The target is a bacterial glutaredoxin.

Target sequence: MKEVLVYTTNYCPYCVKAKELLKMKNINFKEIDLTGDDHARIELVTKAKGRKTVPQIFIGDYHVGGCDDLHTLNDQGKLEDLLK

Starting minibinder sequence: SVRELREVLEELLRVFREEMGIPESELAEIADMSEEDFKEFVLGEDDESIENAFRFILQEINFMVELSDEAKEEFERLRERFERIVNQ

Predicted structure:
């Protein structure tokens, strides 16, 4: 099973939505909290193909994107296949 | 109080809109939220909802927008007032 990483900050409503979807699907994930760490947020931008926002979700080496992207994968029935 | 927290959040939004020229539609775009979701988020009526909105907006805008020294000072005064209300 591939590792799921969710980059978040405190107070972020879309971060909450992304984590709730993963929990509802019984998908274990590691949360990486970037609150107050501007340097780490800047480093994330490179990994996230230039996206500056949180959340950013990765499944193994695959960059899913943000909350909307995660929900789209789930709606398409593709989320569980990526975990294999 | 909820009323006092709401007043500080509304003042934060007013400073962005009137002093920086960043209306709520642009704030939503900067935060990567739909205008509908952003509006619902800032209109939350309980202490926790108002606190979350205030802190999120300051956190994201501080990361995304280059602020003048004057704007930084005003936001710091608002943050200090907010924290006093939360901690009373």
């Amino acid at each position: 099973m591939k590792e799921v990483l969710v980059y978040t900050t405190n107070y972020c409503p879309y971060c909450v939505k992304a984590k709730e979807l993963l929990k509802m699907k019984n998908i274990n994930f590691k949360e990486i909290d970037l609150t107050g760490d501007d340097h780490a947020r800047i480093e994330l931008v490179t990994k996230a193909k230039g996206r500056k926002t949180v959340p950013q979700i990765f499944i193994g080496d695959y960059h899913v994107g943000g909350c909307d992207d995660l929900h789209t994968l789930n709606d398409q029935g593709k989320l569980e296949d990526l975990l294999k | 109080s909820v009323r006092e927290l709401r007043e500080v959040l509304e003042e934060l939004l007013r400073v962005f809109r009137e002093e920086m020229g960043i209306p709520e539609s642009e704030l939503a775009e900067i935060a990567d939220m739909s205008e509908e979701d952003f509006k619902e988020f800032v209109l939350g009526e309980d202490d926790e909802s108002i606190e979350n909105a205030f802190r999120f907006i300051l956190q994201e805008i501080n990361f995304m927008v280059e602020l003048s020294d004057e704007a930084k000072e005003e936001f710091e005064r608002l943050r200090e007032r907010f924290e006093r209300i939360v901690n009373q």

All structures and binding outcomes here are computed predictions, with no measurements behind them.

## F to Y at position 56

With F changed to Y at position 56, binding is expected to decrease relative to the starting design. In the binder's helix 4, F56 rests against the target's Y11, C12 and P13, whereas the tyrosine variant cannot be placed reliably on the target. The only addition is a hydroxyl, so this largely nonpolar patch may lack the room or the hydrogen-bond partner it needs. The starting sequence remains the working design.

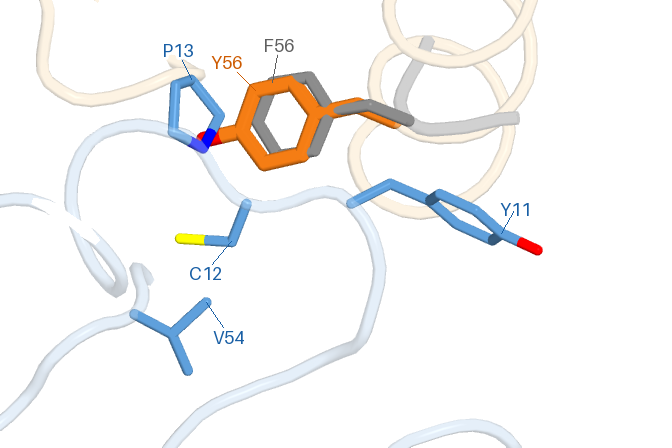
F to Y at position 56, with the old side chain in gray, the new one in orange, and target residues Y11, C12, P13 and V54 in blue. These views use one predicted model apiece and draw its polar contacts as dashes; some don't hold up in repeat predictions, and the text doesn't count them.

## Q to L at position 59

If Q to L at position 59 is introduced, the predicted verdict is impaired binding. The binder's Q59, in helix 4, lies against target T9 and hydrogen bonds to both that residue and the backbone of target N10. Leucine is similar in size but its side chain can make neither bond, which may explain why no dependable complex emerges. Glutamine stays.

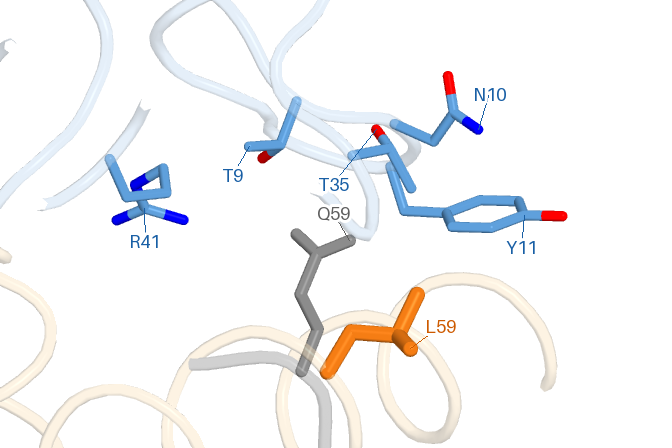
Q to L at position 59, with target residues T9, N10, Y11, T35 and R41.

## F to V at position 41

It would seem that F to V at position 41 leaves predicted affinity lower. F41 reaches from the binder's helix 3 to target P13, a favorable pairing of an aromatic face with a proline ring. The valine variant has no trustworthy bound structure, but its short, branched side chain probably cannot cover the proline as well. The change is dropped.

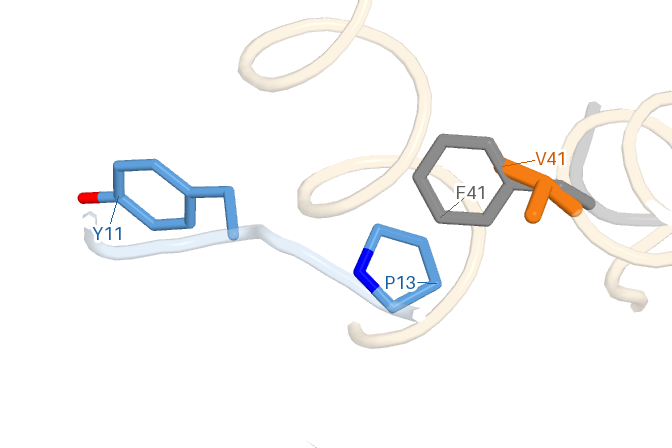
F to V at position 41, beside target Y11 and P13.

## R to G at position 55

This variant carries R to G at position 55; modelled binding is diminished. The binder's R55 extends from helix 4 to lie against target Y11. Glycine removes that side chain and also tends to loosen helices. Either effect could contribute, though the variant's placement is too uncertain to tell. The working design keeps arginine.

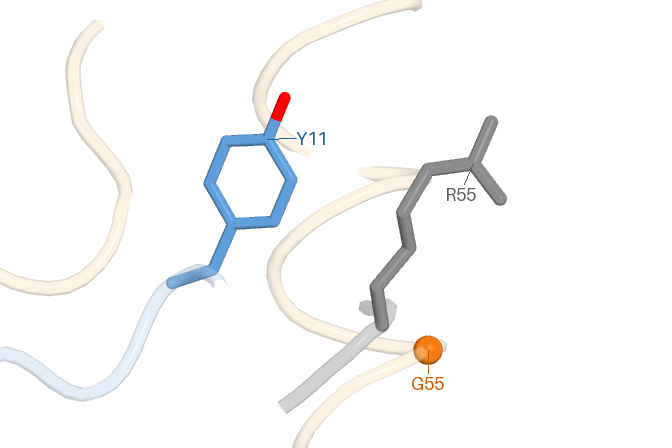
R to G at position 55, beside target Y11.

## D to G at position 32

When D to G at position 32 is introduced, the complex is predicted to be much tighter. D32, in a binder loop, touches target T53 and hydrogen bonds to it, while glycine only grazes the target's Y14 and T53. Losing those interactions does not explain the gain. Glycine may let the loop adopt a more comfortable shape, or spare the cost of partly burying a charge. G32 enters the working design.

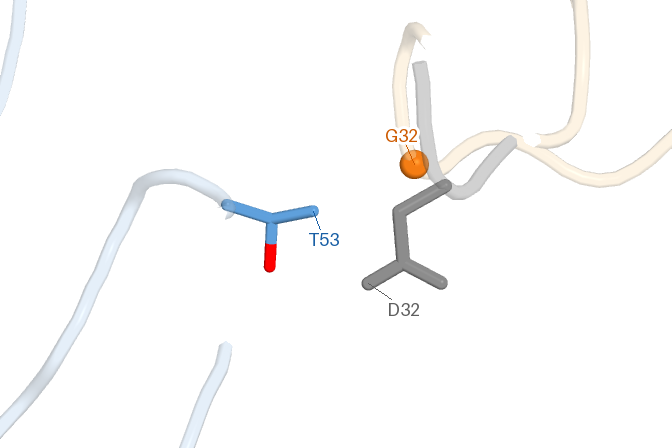
D to G at position 32, beside target T53.

## F to Y at position 63

A change is made in the binder's helix 4: F to Y at position 63. The computed outcome is a steep decline in binding. Phenylalanine sits against the target's R41 and I42. Tyrosine keeps R41 but leaves I42, instead touching target D38 and hydrogen bonding to it. The new bond apparently cannot repay the lost nonpolar contact, and F63 is retained.

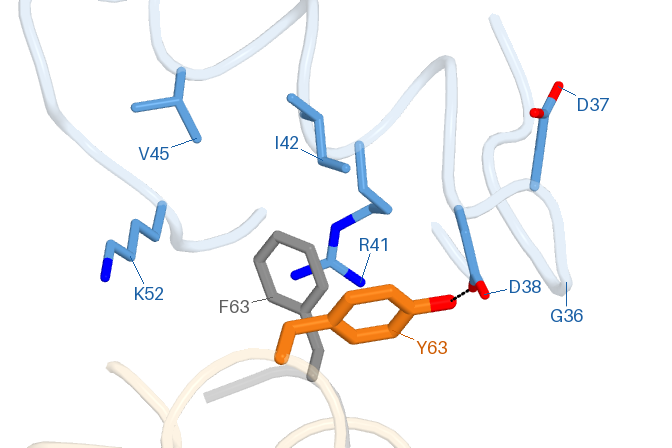
F to Y at position 63, with target residues including D38, R41, I42, V45 and K52.

## F to L at position 75

Once F becomes L at position 75, binding is expected to increase relative to the working design. This position lies in the binder's helix 5, and neither residue makes a lasting contact with the target, so the interface offers no direct explanation. Leucine might help the binder's own helices fit together. L75 is carried forward alongside G32.

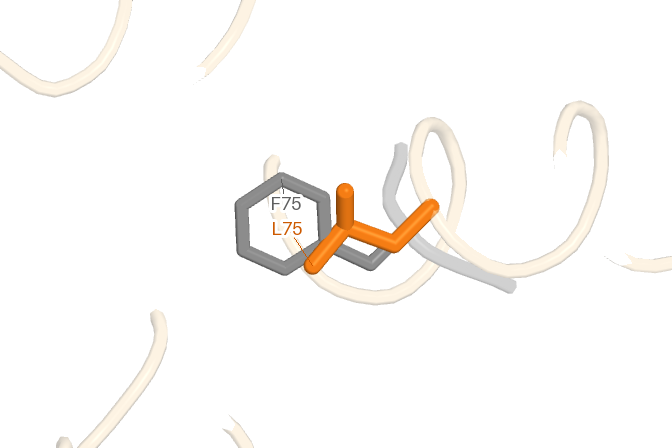
F to L at position 75, with no target residue near enough to draw.

## F to P at position 63

If F to P at position 63 is introduced, the prediction is severely impaired binding. In the working design, the binder's F63 meets target D38, R41 and I42; with proline, no credible bound arrangement is found. Proline takes away the aromatic ring and lacks the backbone NH that a helix relies on, so it probably distorts helix 4 as well. The variant is set aside.

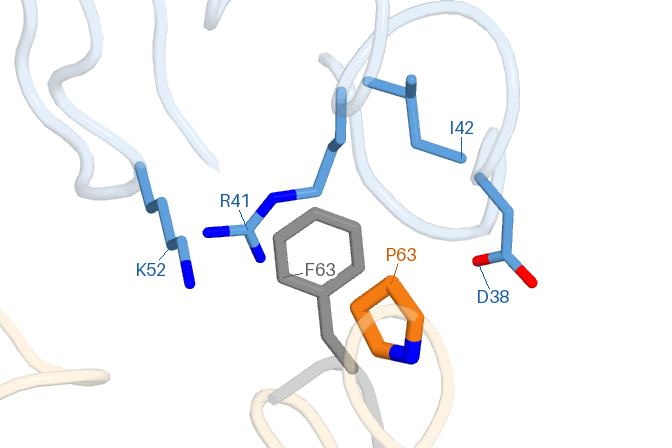
F to P at position 63, with target residues D38, R41, I42 and K52.

## R to Y at position 55

Changing R to Y at position 55 seems to leave predicted affinity about where it was. Tyrosine leans on target Y11 just as arginine does. Given the result with glycine, this suggests that the position needs a substantial side chain but can do without a positive charge. With no clear gain, R55 stays.

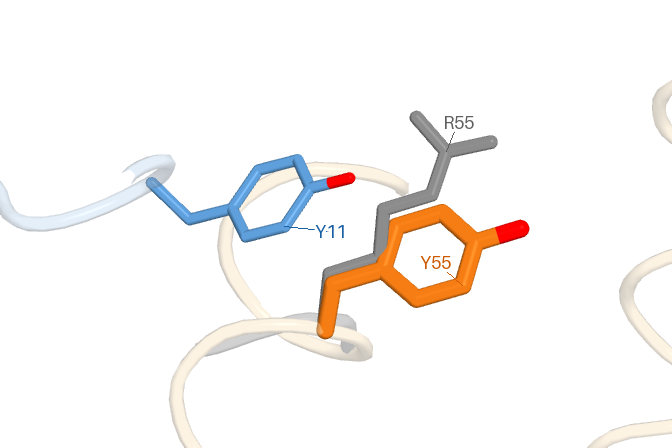
R to Y at position 55, beside target Y11.

## M to Q at position 64

Here the change is M to Q at position 64; computed binding is enhanced. Methionine, in the binder's helix 4, touches target K52 and T53, while glutamine keeps only K52. Elsewhere, binder F56 gains contact with target V54, and binder F63 with target V45. A slender polar side chain plausibly suits the charged lysine and lets both rings settle more fully. Q64 joins G32 and L75 in the working design.

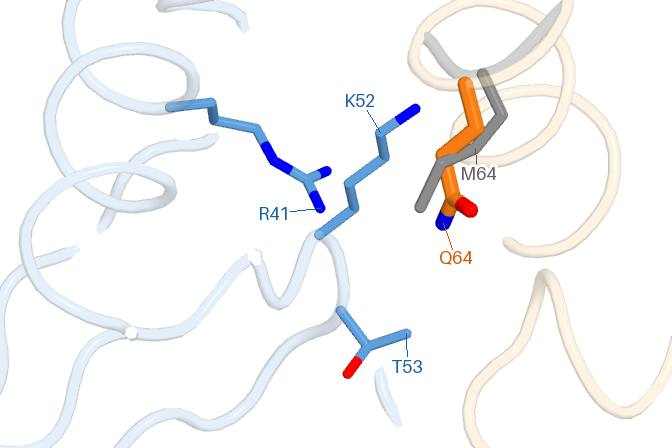
M to Q at position 64, with target residues R41, K52 and T53.

## R to K at position 55

When R to K at position 55 is introduced, the modelled complex is about as tight as before. Lysine preserves the contact with target Y11. Like arginine, it offers a run of methylene groups to lay against a ring, so the guanidinium group itself appears dispensable. The working design is unchanged.

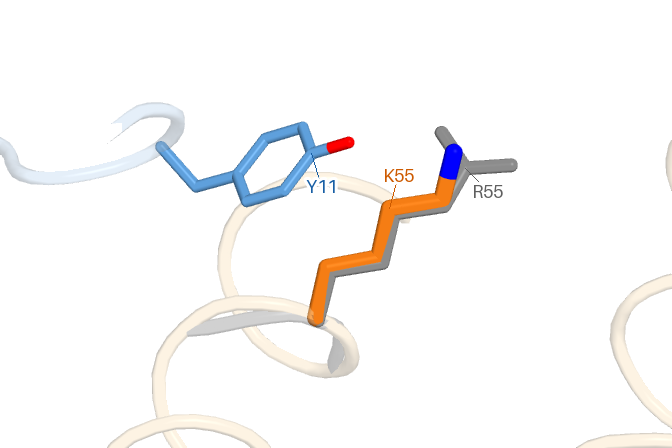
R to K at position 55, beside target Y11.

## D to E at position 47

The binder is changed from D to E at position 47. The predicted outcome is essentially no change in binding. Neither residue at this helix 4 position engages the target consistently, and adding a methylene while keeping the charge would be expected to matter little. D47 is kept.

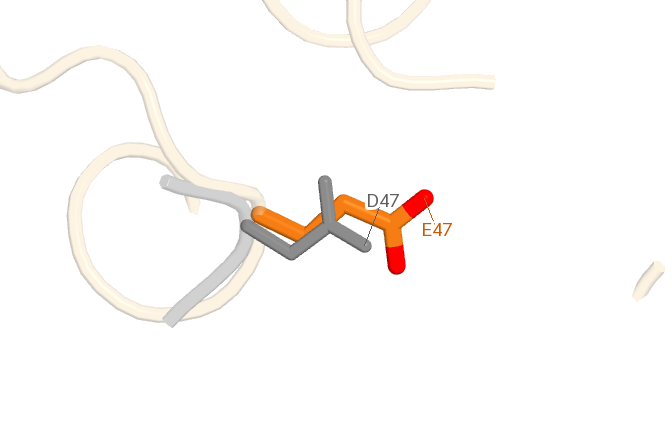
D to E at position 47, with no target residue within drawing range.

## Q to F at position 64

With Q changed to F at position 64, binding is expected to fall sharply relative to the working design. Phenylalanine still touches target K52, but binder F56 loses target V54 and binder F63 loses target V45. In exchange, F63 picks up target D38, and binder Q59 hydrogen bonds to the backbone of target N10. A rigid ring here may shift the helix away from its better nonpolar fit, at a cost the new contacts do not cover. Q64 stays.

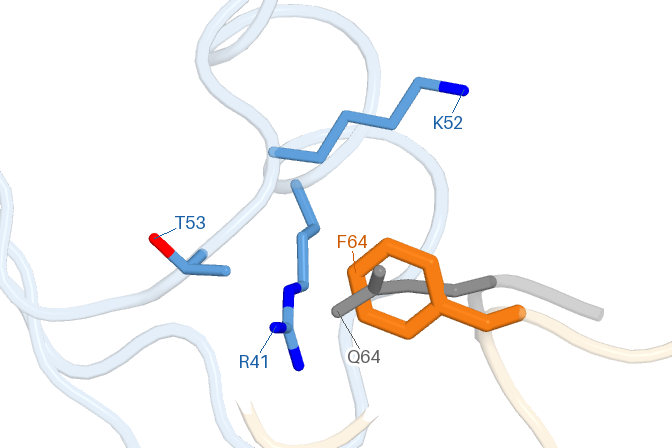
Q to F at position 64, with target residues R41, K52 and T53.

## F to Y at position 63, alongside Q64 and L75

If F to Y at position 63 is introduced into the current working design, the computed verdict is again a large impairment. Phenylalanine now spans target R41, I42 and V45, whereas tyrosine holds only R41 and hydrogen bonds to its backbone. In both backgrounds tyrosine gains a polar partner and gives up I42, suggesting that the hydroxyl draws the ring off the hydrophobic surface. The change is not kept.

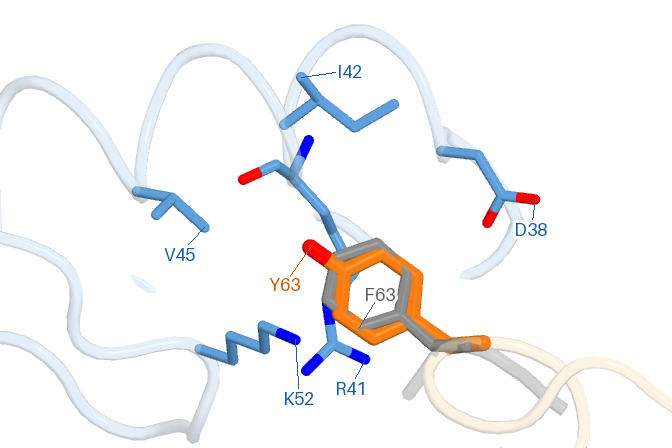
F to Y at position 63, with target residues D38, R41, I42, V45 and K52.

## D to L at position 37

It would seem that D to L at position 37 leaves modelled affinity far lower. The binder's D37, in helix 3, both touches target Y14 and hydrogen bonds to it. Leucine stays in contact but cannot form the bond, and binder M33 also loses its contact with Y14. The carboxylate probably helps align this part of the interface, and it remains in the working design.

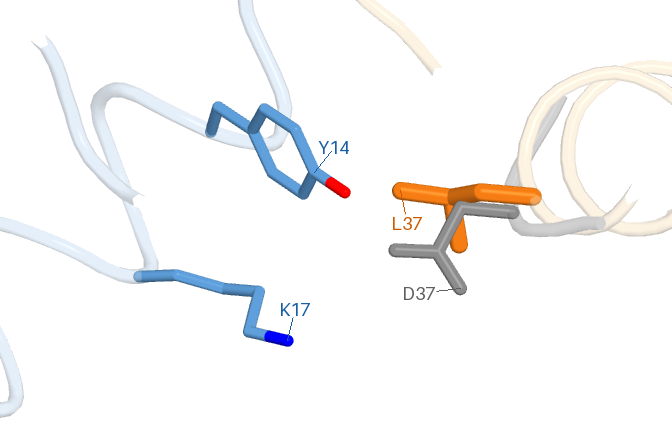
D to L at position 37, beside target Y14 and K17.

## Q to W at position 64

This variant has Q to W at position 64; predicted binding is greatly diminished. Tryptophan keeps the contact with target K52, but as with phenylalanine, binder F56 parts from target V54 and binder F63 trades target V45 for D38. The recurring pattern supports the inference that aromatic bulk here unseats the other rings. Glutamine is retained.

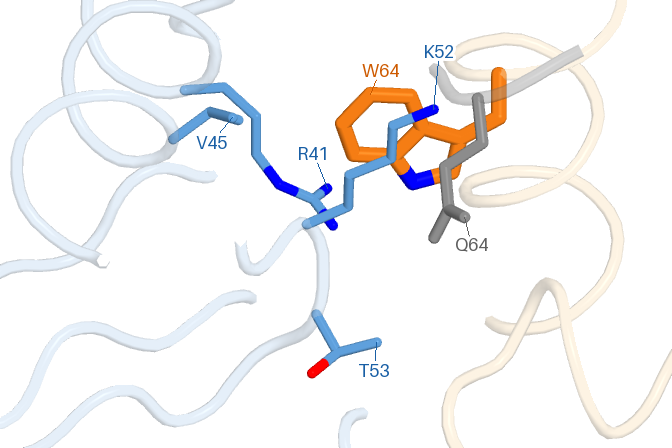
Q to W at position 64, with target residues R41, V45, K52 and T53.

## F to L at position 63

When F to L at position 63 is introduced, the complex is predicted to be weaker. Leucine touches target D38 and R41 but misses I42 and V45, both of which phenylalanine reaches. Hydrophobicity alone seems insufficient without the ring's length and flat face, although the penalty is milder than with tyrosine or proline. F63 stays.

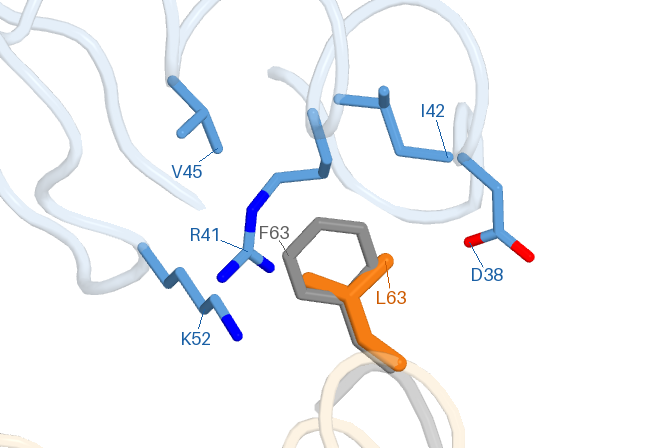
F to L at position 63, with target residues D38, R41, I42, V45 and K52.

## F to L at position 41

A change is made in the binder's helix 3: F to L at position 41. The computed outcome is a decline in binding. Leucine only brushes target P13, where phenylalanine sits against it, and binder F56 loses target V54. Binder N52 gains contact with target Y11 and a hydrogen bond to its backbone, while binder Q59 bonds to the backbone of target N10. These additions apparently do not compensate, and as with valine, poorer cover of the proline is the likely cost. The change is dropped.

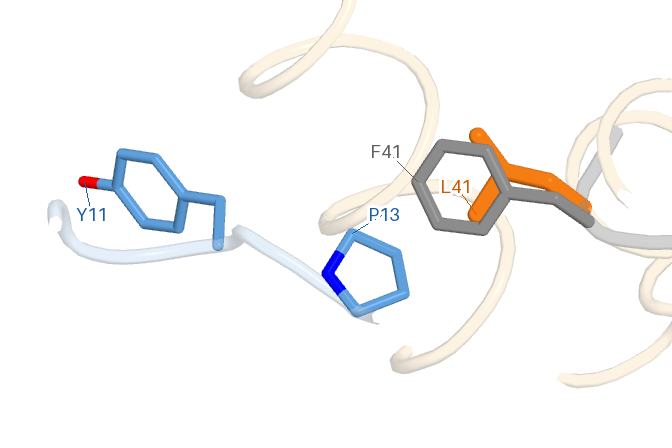
F to L at position 41, beside target Y11 and P13.

## The resulting design

The best design in the series combines D to G at position 32, M to Q at position 64 and F to L at position 75. It is predicted to bind far better than the starting design, and its interface is modelled with confidence.

Final sequence: SVRELREVLEELLRVFREEMGIPESELAEIAGMSEEDFKEFVLGEDDESIENAFRFILQEINFQVELSDEAKEELERLRERFERIVNQ

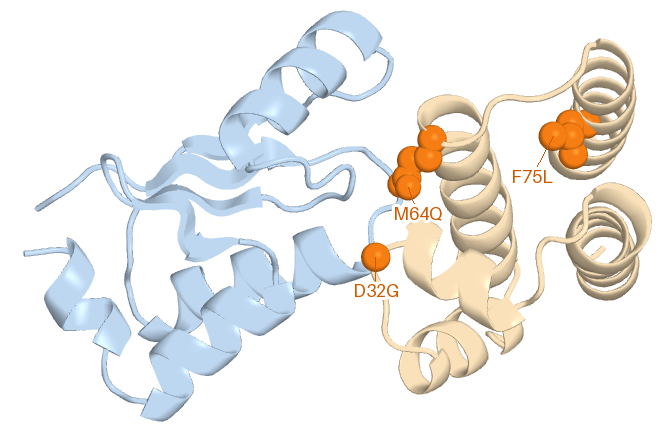
The whole final complex, with the target in pale blue, the binder in pale orange, and side chains that differ from the start as orange spheres.

## What this target wants from a binder

The predictions favor an interface built on phenylalanines: binder F41 on target P13, binder F56 on target Y11, C12, P13 and V54, and binder F63 on target R41, I42 and V45.

Around these rings, they favor polar side chains. Binder D37 hydrogen bonds to target Y14, binder Q59 bonds to target T9, and binder Q64 rests on target K52. Position 55 appears to need a sizeable side chain against target Y11, with R, K and Y serving about equally. Glycine is preferred to aspartate at loop position 32, and leucine to phenylalanine at 75, though the contacts explain neither preference. The final model also has binder M33 against target P13 and Y14, the backbone of binder S34 bonded to target Y14, and a salt bridge from binder E60 to target R41, but no variant tests those positions.

The predictions disfavor smaller aliphatic residues at 41 or 63, tyrosine at 56 or 63, leucine in place of the hydrogen-bonding residues at 37 or 59, aromatic bulk at 64, and the helix-weakening choices of glycine at 55 and proline at 63.